Side-chain replacements in a minibinder against a PAS domain protein

The target was a PAS domain-containing protein from Methylobacteriaceae, of which the sequence shown may be a single domain.

Target sequence: MTAFELIRALAHDATVGIVVTDPMVEPPGPTILYANAAFSRLVGRELNQIVGHNPRFMQGRETRRETLDAFHRALAAGERFHGYLTNYRADGTKYRAEIDCRPLRAADGRIENFVSFEREVLRRIGRPAGNAAGRYEPVSVSNDALIGTLRAIGVFEHA

Its site was a largely hydrophobic surface formed by helices near the two ends of the chain, together with neighboring loops and strands. The 64-residue binder met it mainly through its third and fourth helices.

Starting binder: MEAEELLKEIGDEEMLEAFKRIYKKIESEDSKEIFAFLVYISLMQSPEAAAKVLEKVDKIFEER

Computed backbone of the complex, before any changes:
Amino acid sequence: MTAFELIRALAHDATVGIVVTDPMVEPPGPTILYANAAFSRLVGRELNQIVGHNPRFMQGRETRRETLDAFHRALAAGERFHGYLTNYRADGTKYRAEIDCRPLRAADGRIENFVSFEREVLRRIGRPAGNAAGRYEPVSVSNDALIGTLRAIGVFEHA
Amino acid sequence: MEAEELLKEIGDEEMLEAFKRIYKKIESEDSKEIFAFLVYISLMQSPEAAAKVLEKVDKIFEER
């Protein structure tokens, strides 16, 4: 059983956006093969407008090229990308996305897919004295147990 | 493993057994981590949601 099969079976009702692509990091790829309900709500598109498309549809004027280049370099190297992007919903409104994207490997080590965990965040007002949750907080997450689980498997955790 | 620990705390022996059985069958560490995460998320919603998740995965494995 592949990680993609598990995601297809299980991710629909998760409260974080989950997207799976093919492994084609170079243009014209990648192509979205699966997205869950939380991702559909995040980007403001129906699933038939998401699946089969390249995720660049979320980019816009304020999406930073430097961050996109770092994202591409990580995926081309078969490595995790964890970072923040300004993305755009279908209606053109922007939001700050936290993205944790990782390769999914077959038993022989080949990358079969990339999975991306995505959520909207707000920039924190003021700067904590270097001790805690960083500059951003999730818009929709209030469940301490969910936060604990994400940390236990390293999703949205800095390396 | 947080999903396993939560299942033990709930005391649902059938779901705990199903979780362990499926976890053991999964070959890759990436897939094990994804499975455990999705079970835990479902448990936080309700025991019924987690049972549906485990049933779906069992069905996939039953396909010969």

All structures and binding outcomes described here were computed, not measured. Each trial was made on, and compared with, the best design so far, called the template.

Trial 1. The replacement evaluated was Ile60Met, and the resulting binder was predicted to bind more tightly than the template. In binder helix 4, Ile60 had touched only target Met1. Met60 kept that contact and also reached Glu5 and Ala9, although binder Val57 lost touch with Met1. The longer, unbranched side chain probably lay better along the target's first helix. Met60 was carried forward.

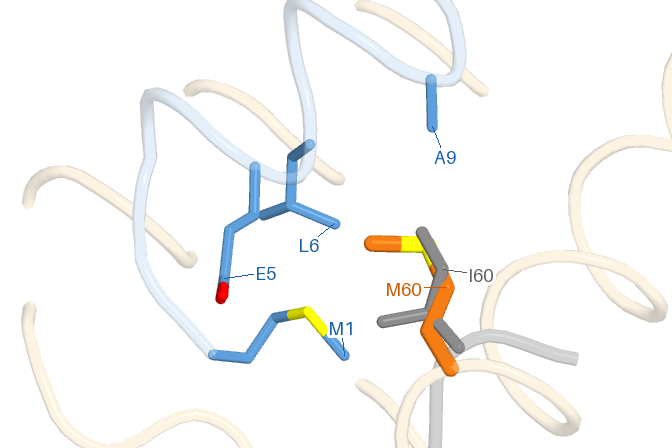
Ile60Met beside target Met1, Glu5, Leu6 and Ala9, with the old side chain gray, the new one orange and target residues blue. In every panel, a dashed line is a polar contact in that particular model; a bond that most other predictions lack is treated as absent in the text.

Trial 2. The Arg64His variant showed unchanged predicted binding. At the binder's C-terminus, Arg64 had packed against target Met1 and formed a salt bridge with Glu5, whereas histidine merely grazed Met1. An ion pair at a mobile chain end may be worth little. The template kept Arg64.

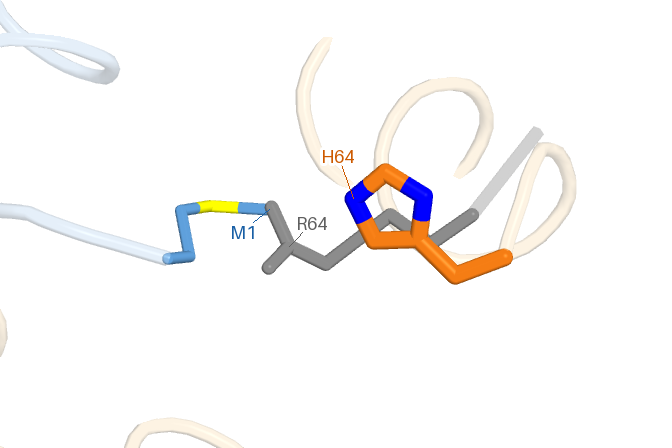
Arg64His near target Met1, with the old binder superimposed on the new pose.

Trial 3. For Ser31Ile, predicted affinity declined from that of the template. Ser31, in binder helix 3, had rested against target Ala3 and hydrogen-bonded to its backbone. The variant could not be placed reliably on the target, so its contacts were unknown. A bulky, branched side chain may not have fitted so near the target backbone. Ser31 stayed.

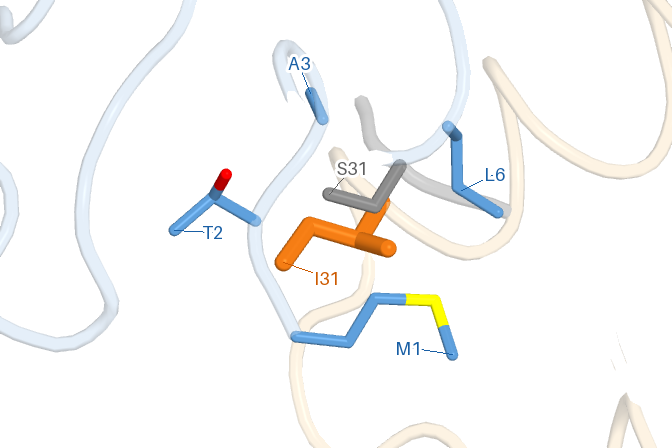
Ser31Ile with target Met1, Thr2, Ala3 and Leu6.

Trial 4. Phe37Asn/Tyr40Ile was evaluated next, and was predicted to bind about as tightly as the template. In binder helix 3, Phe37 had contacted target Phe117, Leu150 and Ile153, of which Asn37 retained only Ile153. Position 40 shifted from target Thr149 to Ile153, and binder Glu33 gained a salt bridge with Arg102. Gains may have offset losses, but neither aromatic ring appeared indispensable. The pair was not adopted.

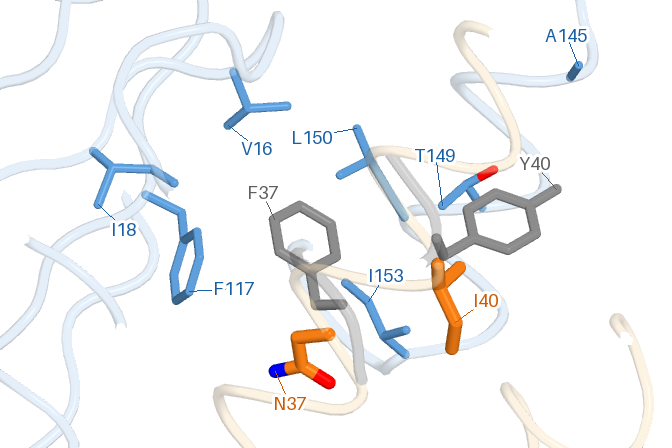
Phe37Asn/Tyr40Ile with target residues including Phe117, Thr149, Leu150 and Ile153.

Trial 5. The Glu27Tyr/Asp30Met variant showed greatly reduced predicted binding. Glu27, in a binder loop, had made no persistent contact, while Asp30 in helix 3 had packed against target Leu104 and hydrogen-bonded to the backbone of Arg105. No dependable pose emerged for the variant. Methionine cannot reproduce an aspartate's hydrogen bonding, which offered one explanation, but the replacements were not tested separately. Both were discarded.

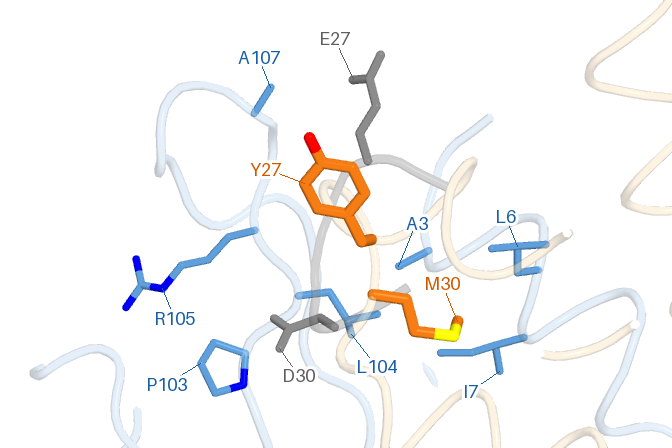
Glu27Tyr/Asp30Met with target residues including Pro103, Leu104 and Arg105.

Trial 6. With Met60Asn, modelled affinity fell below that of the template. Methionine had spanned target Met1, Glu5 and Ala9, whereas the asparagine variant's position on the target was uncertain. Together with trial 1, this suggested that the position needed both reach and a nonpolar surface, which a short amide lacks. Met60 remained.

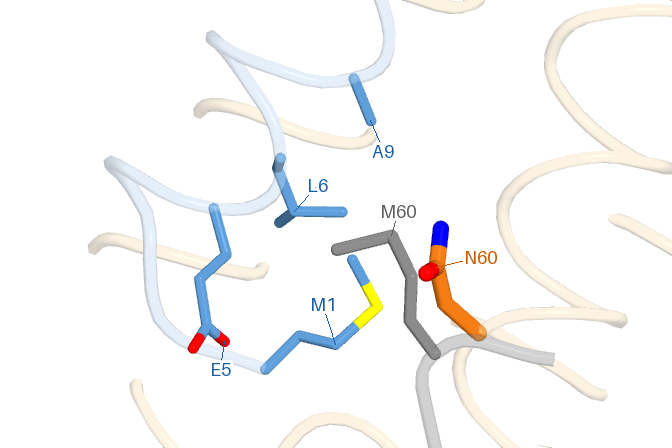
Met60Asn facing target Met1, Glu5, Leu6 and Ala9.

Trial 7. The replacement under test was Met44Gln, and it gave a tighter predicted binder than the template. Met44, in binder helix 3, had only brushed target Ala145, whereas Gln44 packed against Leu146. Glutamine may have suited this edge of the site because its methylene groups can meet a leucine while its amide remains hydrated. Gln44 entered the template.

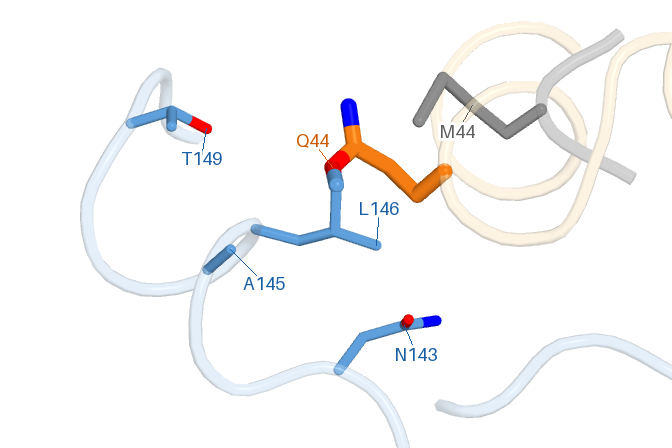
Met44Gln beside target Asn143, Ala145, Leu146 and Thr149.

Trial 8. The Ser31Ala/Phe37Ile variant showed greatly improved predicted binding. Binder Ala31 gave up serine's hydrogen bonds to the backbone of target Met1 and Ala3, and packed against Thr2 and Ala3. Ile37 kept phenylalanine's contacts with target Phe117 and Val155, though not Ile153 in this model, and binder Glu33 gained a salt bridge with Arg102. Alanine is small and favors helices, and isoleucine is a more compact hydrophobe than phenylalanine, so helix 3 may have seated better. Neither replacement could be credited alone, and both were carried forward.

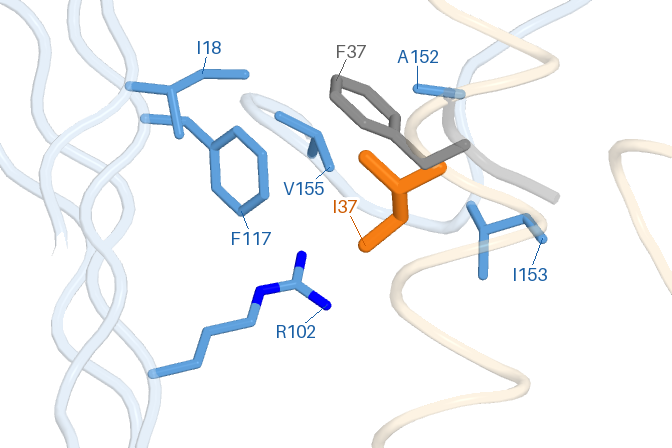
Phe37Ile with target residues including Arg102, Phe117, Ile153 and Val155.

Trial 9. For Glu9Asp, predicted affinity did not depart from that of the template. Neither acid at this position in binder helix 1 made lasting contact with the target, and the charge was conserved. Binder Leu6 acquired a contact with target Ile153, without evident benefit. Glu9 was kept.

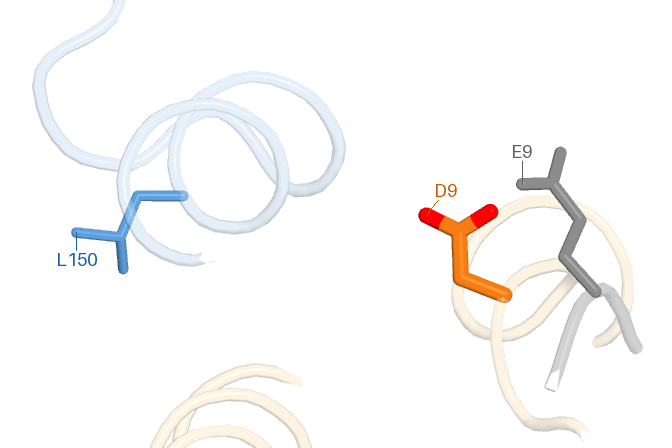
Glu9Asp shown with target Leu150.

Trial 10. Ala36Asp was examined, and the resulting binder was expected to bind more tightly than the template. Position 36 lay in binder helix 3, but neither alanine nor aspartate touched the target consistently, so the contacts did not explain the gain. An indirect effect of the added charge was possible. Asp36 joined the template.

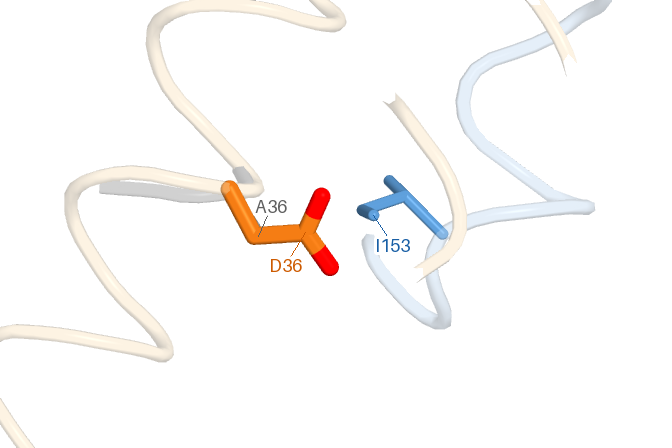
Ala36Asp shown with target Ile153.

Trial 11. The Glu33Thr variant showed essentially unaltered binding in the prediction. Glu33, in binder helix 3, had formed a salt bridge with target Arg102, and the shorter, neutral threonine made no stable contact. As in trial 2, the ion pair appeared dispensable, perhaps because water competes well for charged groups. The template retained Glu33.

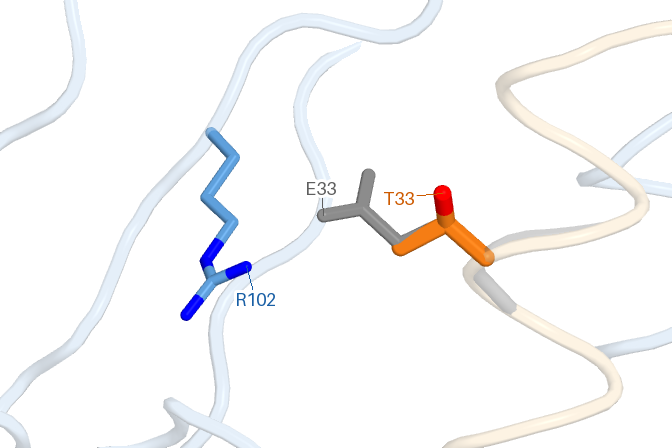
Glu33Thr opposite target Arg102.

Trial 12. With Glu2Lys/Val57Ala, computed affinity improved over that of the template. In binder helix 1, Glu2 had touched target Ala152 and Ile153, while Lys2 touched only Ile153. In helix 4, Ala57 kept valine's contact with target Leu10 but lost Leu6. Meanwhile, binder Met60 gained Leu6 and Phe35 gained Leu10. The smaller residue at 57 may have let its neighbors settle onto the target helix, although the charge reversal at 2 could also have contributed. Both were adopted.

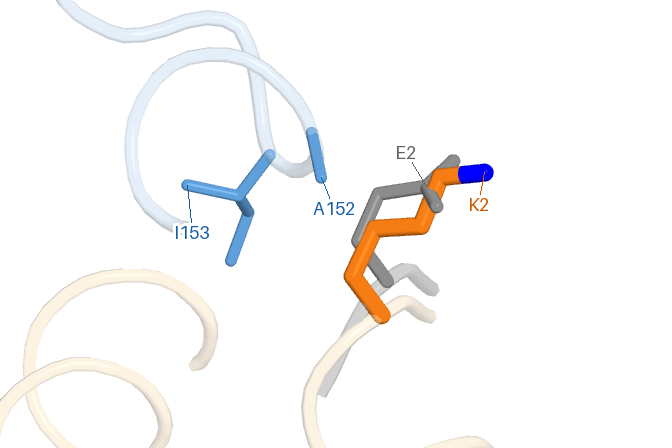
Glu2Lys beside target Ala152 and Ile153.

Trial 13. The replacement assessed was Gln44Arg, which was predicted to bind as tightly as the template. Binder Gln44 had packed against target Leu146 and Thr149. Arginine lost Leu146 but kept Thr149 and hydrogen-bonded to it, while binder Gln45 gained a hydrogen bond to the backbone of Thr15. Position 44 thus seemed to accept either long, polar side chain. Gln44 stayed.

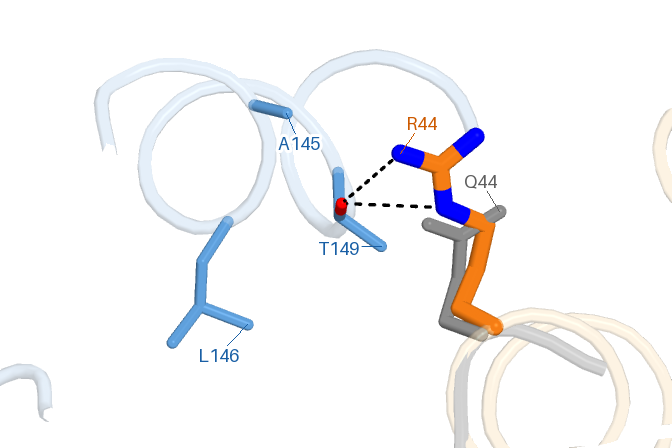
Gln44Arg with target Ala145, Leu146 and Thr149.

Trial 14. The Ile41Tyr variant showed sharply reduced predicted binding. Ile41, in binder helix 3, had packed against target Ala14 and Leu150. Tyrosine kept these contacts, added Thr15, Val16 and Leu146, and hydrogen-bonded to Thr15, but binder Gln45 lost its hydrogen bond to the backbone of Asp13. The ring probably crowded the space and disturbed the seating of the helix, so that touching more residues did not mean fitting better. Tyr41 was rejected.

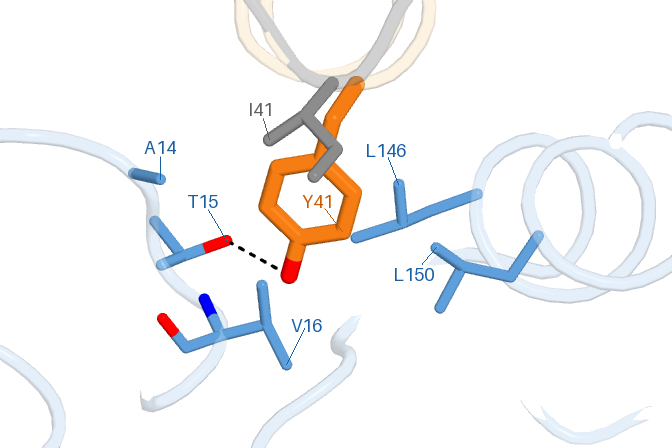
Ile41Tyr among target Ala14, Thr15, Val16, Leu146 and Leu150.

Trial 15. For Ile41Asn, modelled affinity stayed level with that of the template. Binder Asn41 kept the contact with target Ala14 and lost Leu150, but hydrogen-bonded to Thr15, including its backbone. These bonds may have compensated for the lost packing. Set beside trial 14, the result suggested that size mattered more here than polarity. Ile41 was retained.

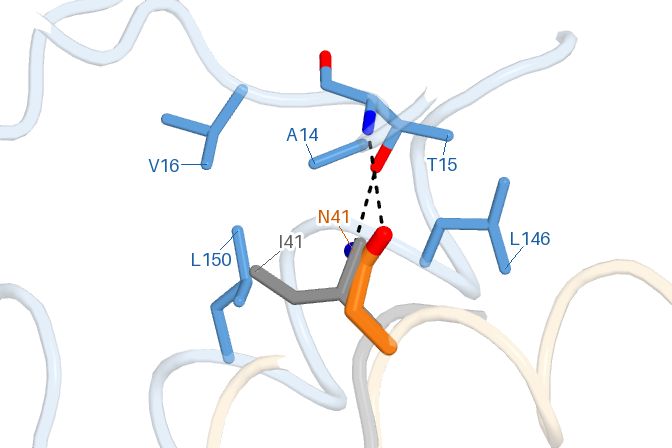
Ile41Asn among target Ala14, Thr15, Val16, Leu146 and Leu150.

Trial 16. Ile34Met was evaluated, and the resulting binder matched the template in predicted affinity. In binder helix 3, Ile34 had packed against target Ile7 and Leu104, and methionine reached further to include Val115 and Phe117. Binder Leu38 also gained Ile7, Gln45 a hydrogen bond to the backbone of Thr15, and Lys52 a salt bridge with Asp13. The contacts did not reveal why these additions brought no benefit. Ile34 remained.

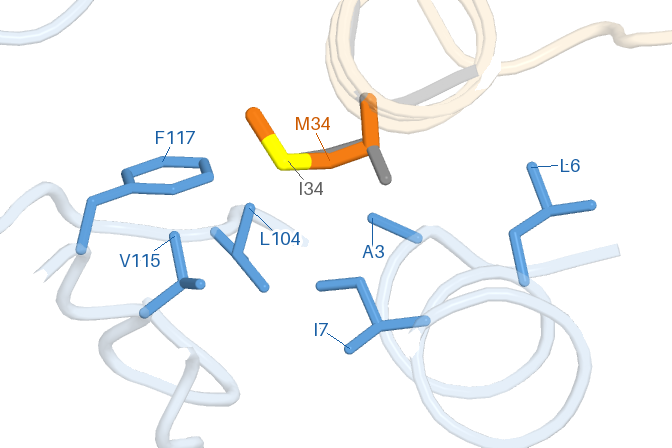
Ile34Met with target residues including Ile7, Leu104, Val115 and Phe117.

Trial 17. The Tyr40Ala variant showed about the same predicted binding as the template. Tyr40, in binder helix 3, had lain against target Thr149 and Ile153, whereas alanine made no regular contact. Binder Ile37 also lost Ile153, and Ile41 exchanged Leu150 for Val16. In keeping with trial 4, the ring seemed to contribute little. The template kept Tyr40.

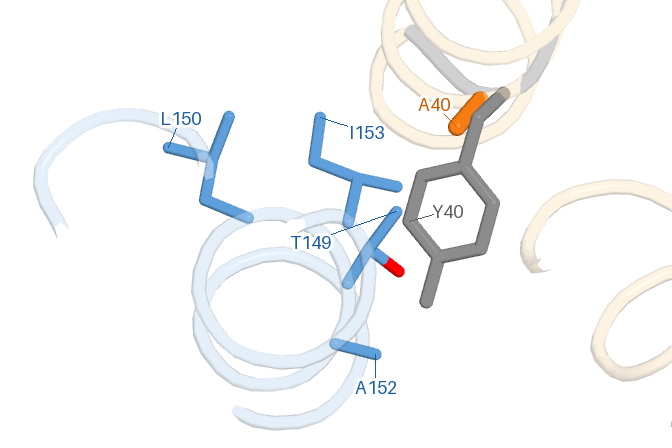
Tyr40Ala beside target Thr149, Leu150, Ala152 and Ile153.

The best design was therefore the template established in trial 12, carrying Glu2Lys/Ser31Ala/Ala36Asp/Phe37Ile/Met44Gln/Val57Ala/Ile60Met. It was predicted to bind far better than the starting binder, and its interface was modelled with confidence.

Final binder: MKAEELLKEIGDEEMLEAFKRIYKKIESEDAKEIFDILVYISLQQSPEAAAKVLEKADKMFEER

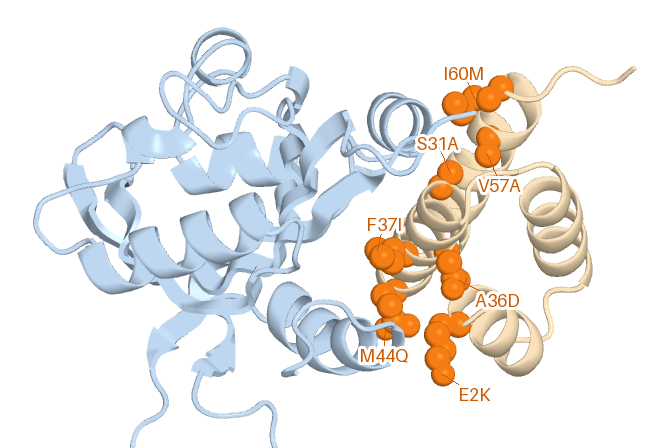
The whole final complex, with the target pale blue, the binder pale orange and side chains that differ from the start as orange spheres.

The predictions favored a hydrophobic face of moderately sized side chains on binder helix 3: Ile34 against target Ile7 and Leu104, Ile37 against Phe117, Ile153 and Val155, and Ile41 against Ala14 and Leu150. Methionine was tolerated at 34, as was asparagine at 41. Target Leu10 was surrounded by binder Phe35, Leu38, Val53, Lys56, Ala57 and Met60, although most of these were never varied.

The predictions also favored a long, flexible, nonpolar residue at binder position 60, a small one at 31 and a long, polar one at 44. Ala31, Ile37, Lys2 and Ala57 were supported only as members of pairs, and Asp36 helped for no visible reason. The Tyr40 ring and the salt bridges from positions 33 and 64 appeared optional. The changes to avoid, on these predictions, were a bulky branched residue at 31, a large aromatic at 41, a short polar residue at 60, and the joint hydrophobic replacement of Glu27 and Asp30, the latter of which hydrogen-bonded to the backbone of target Arg105.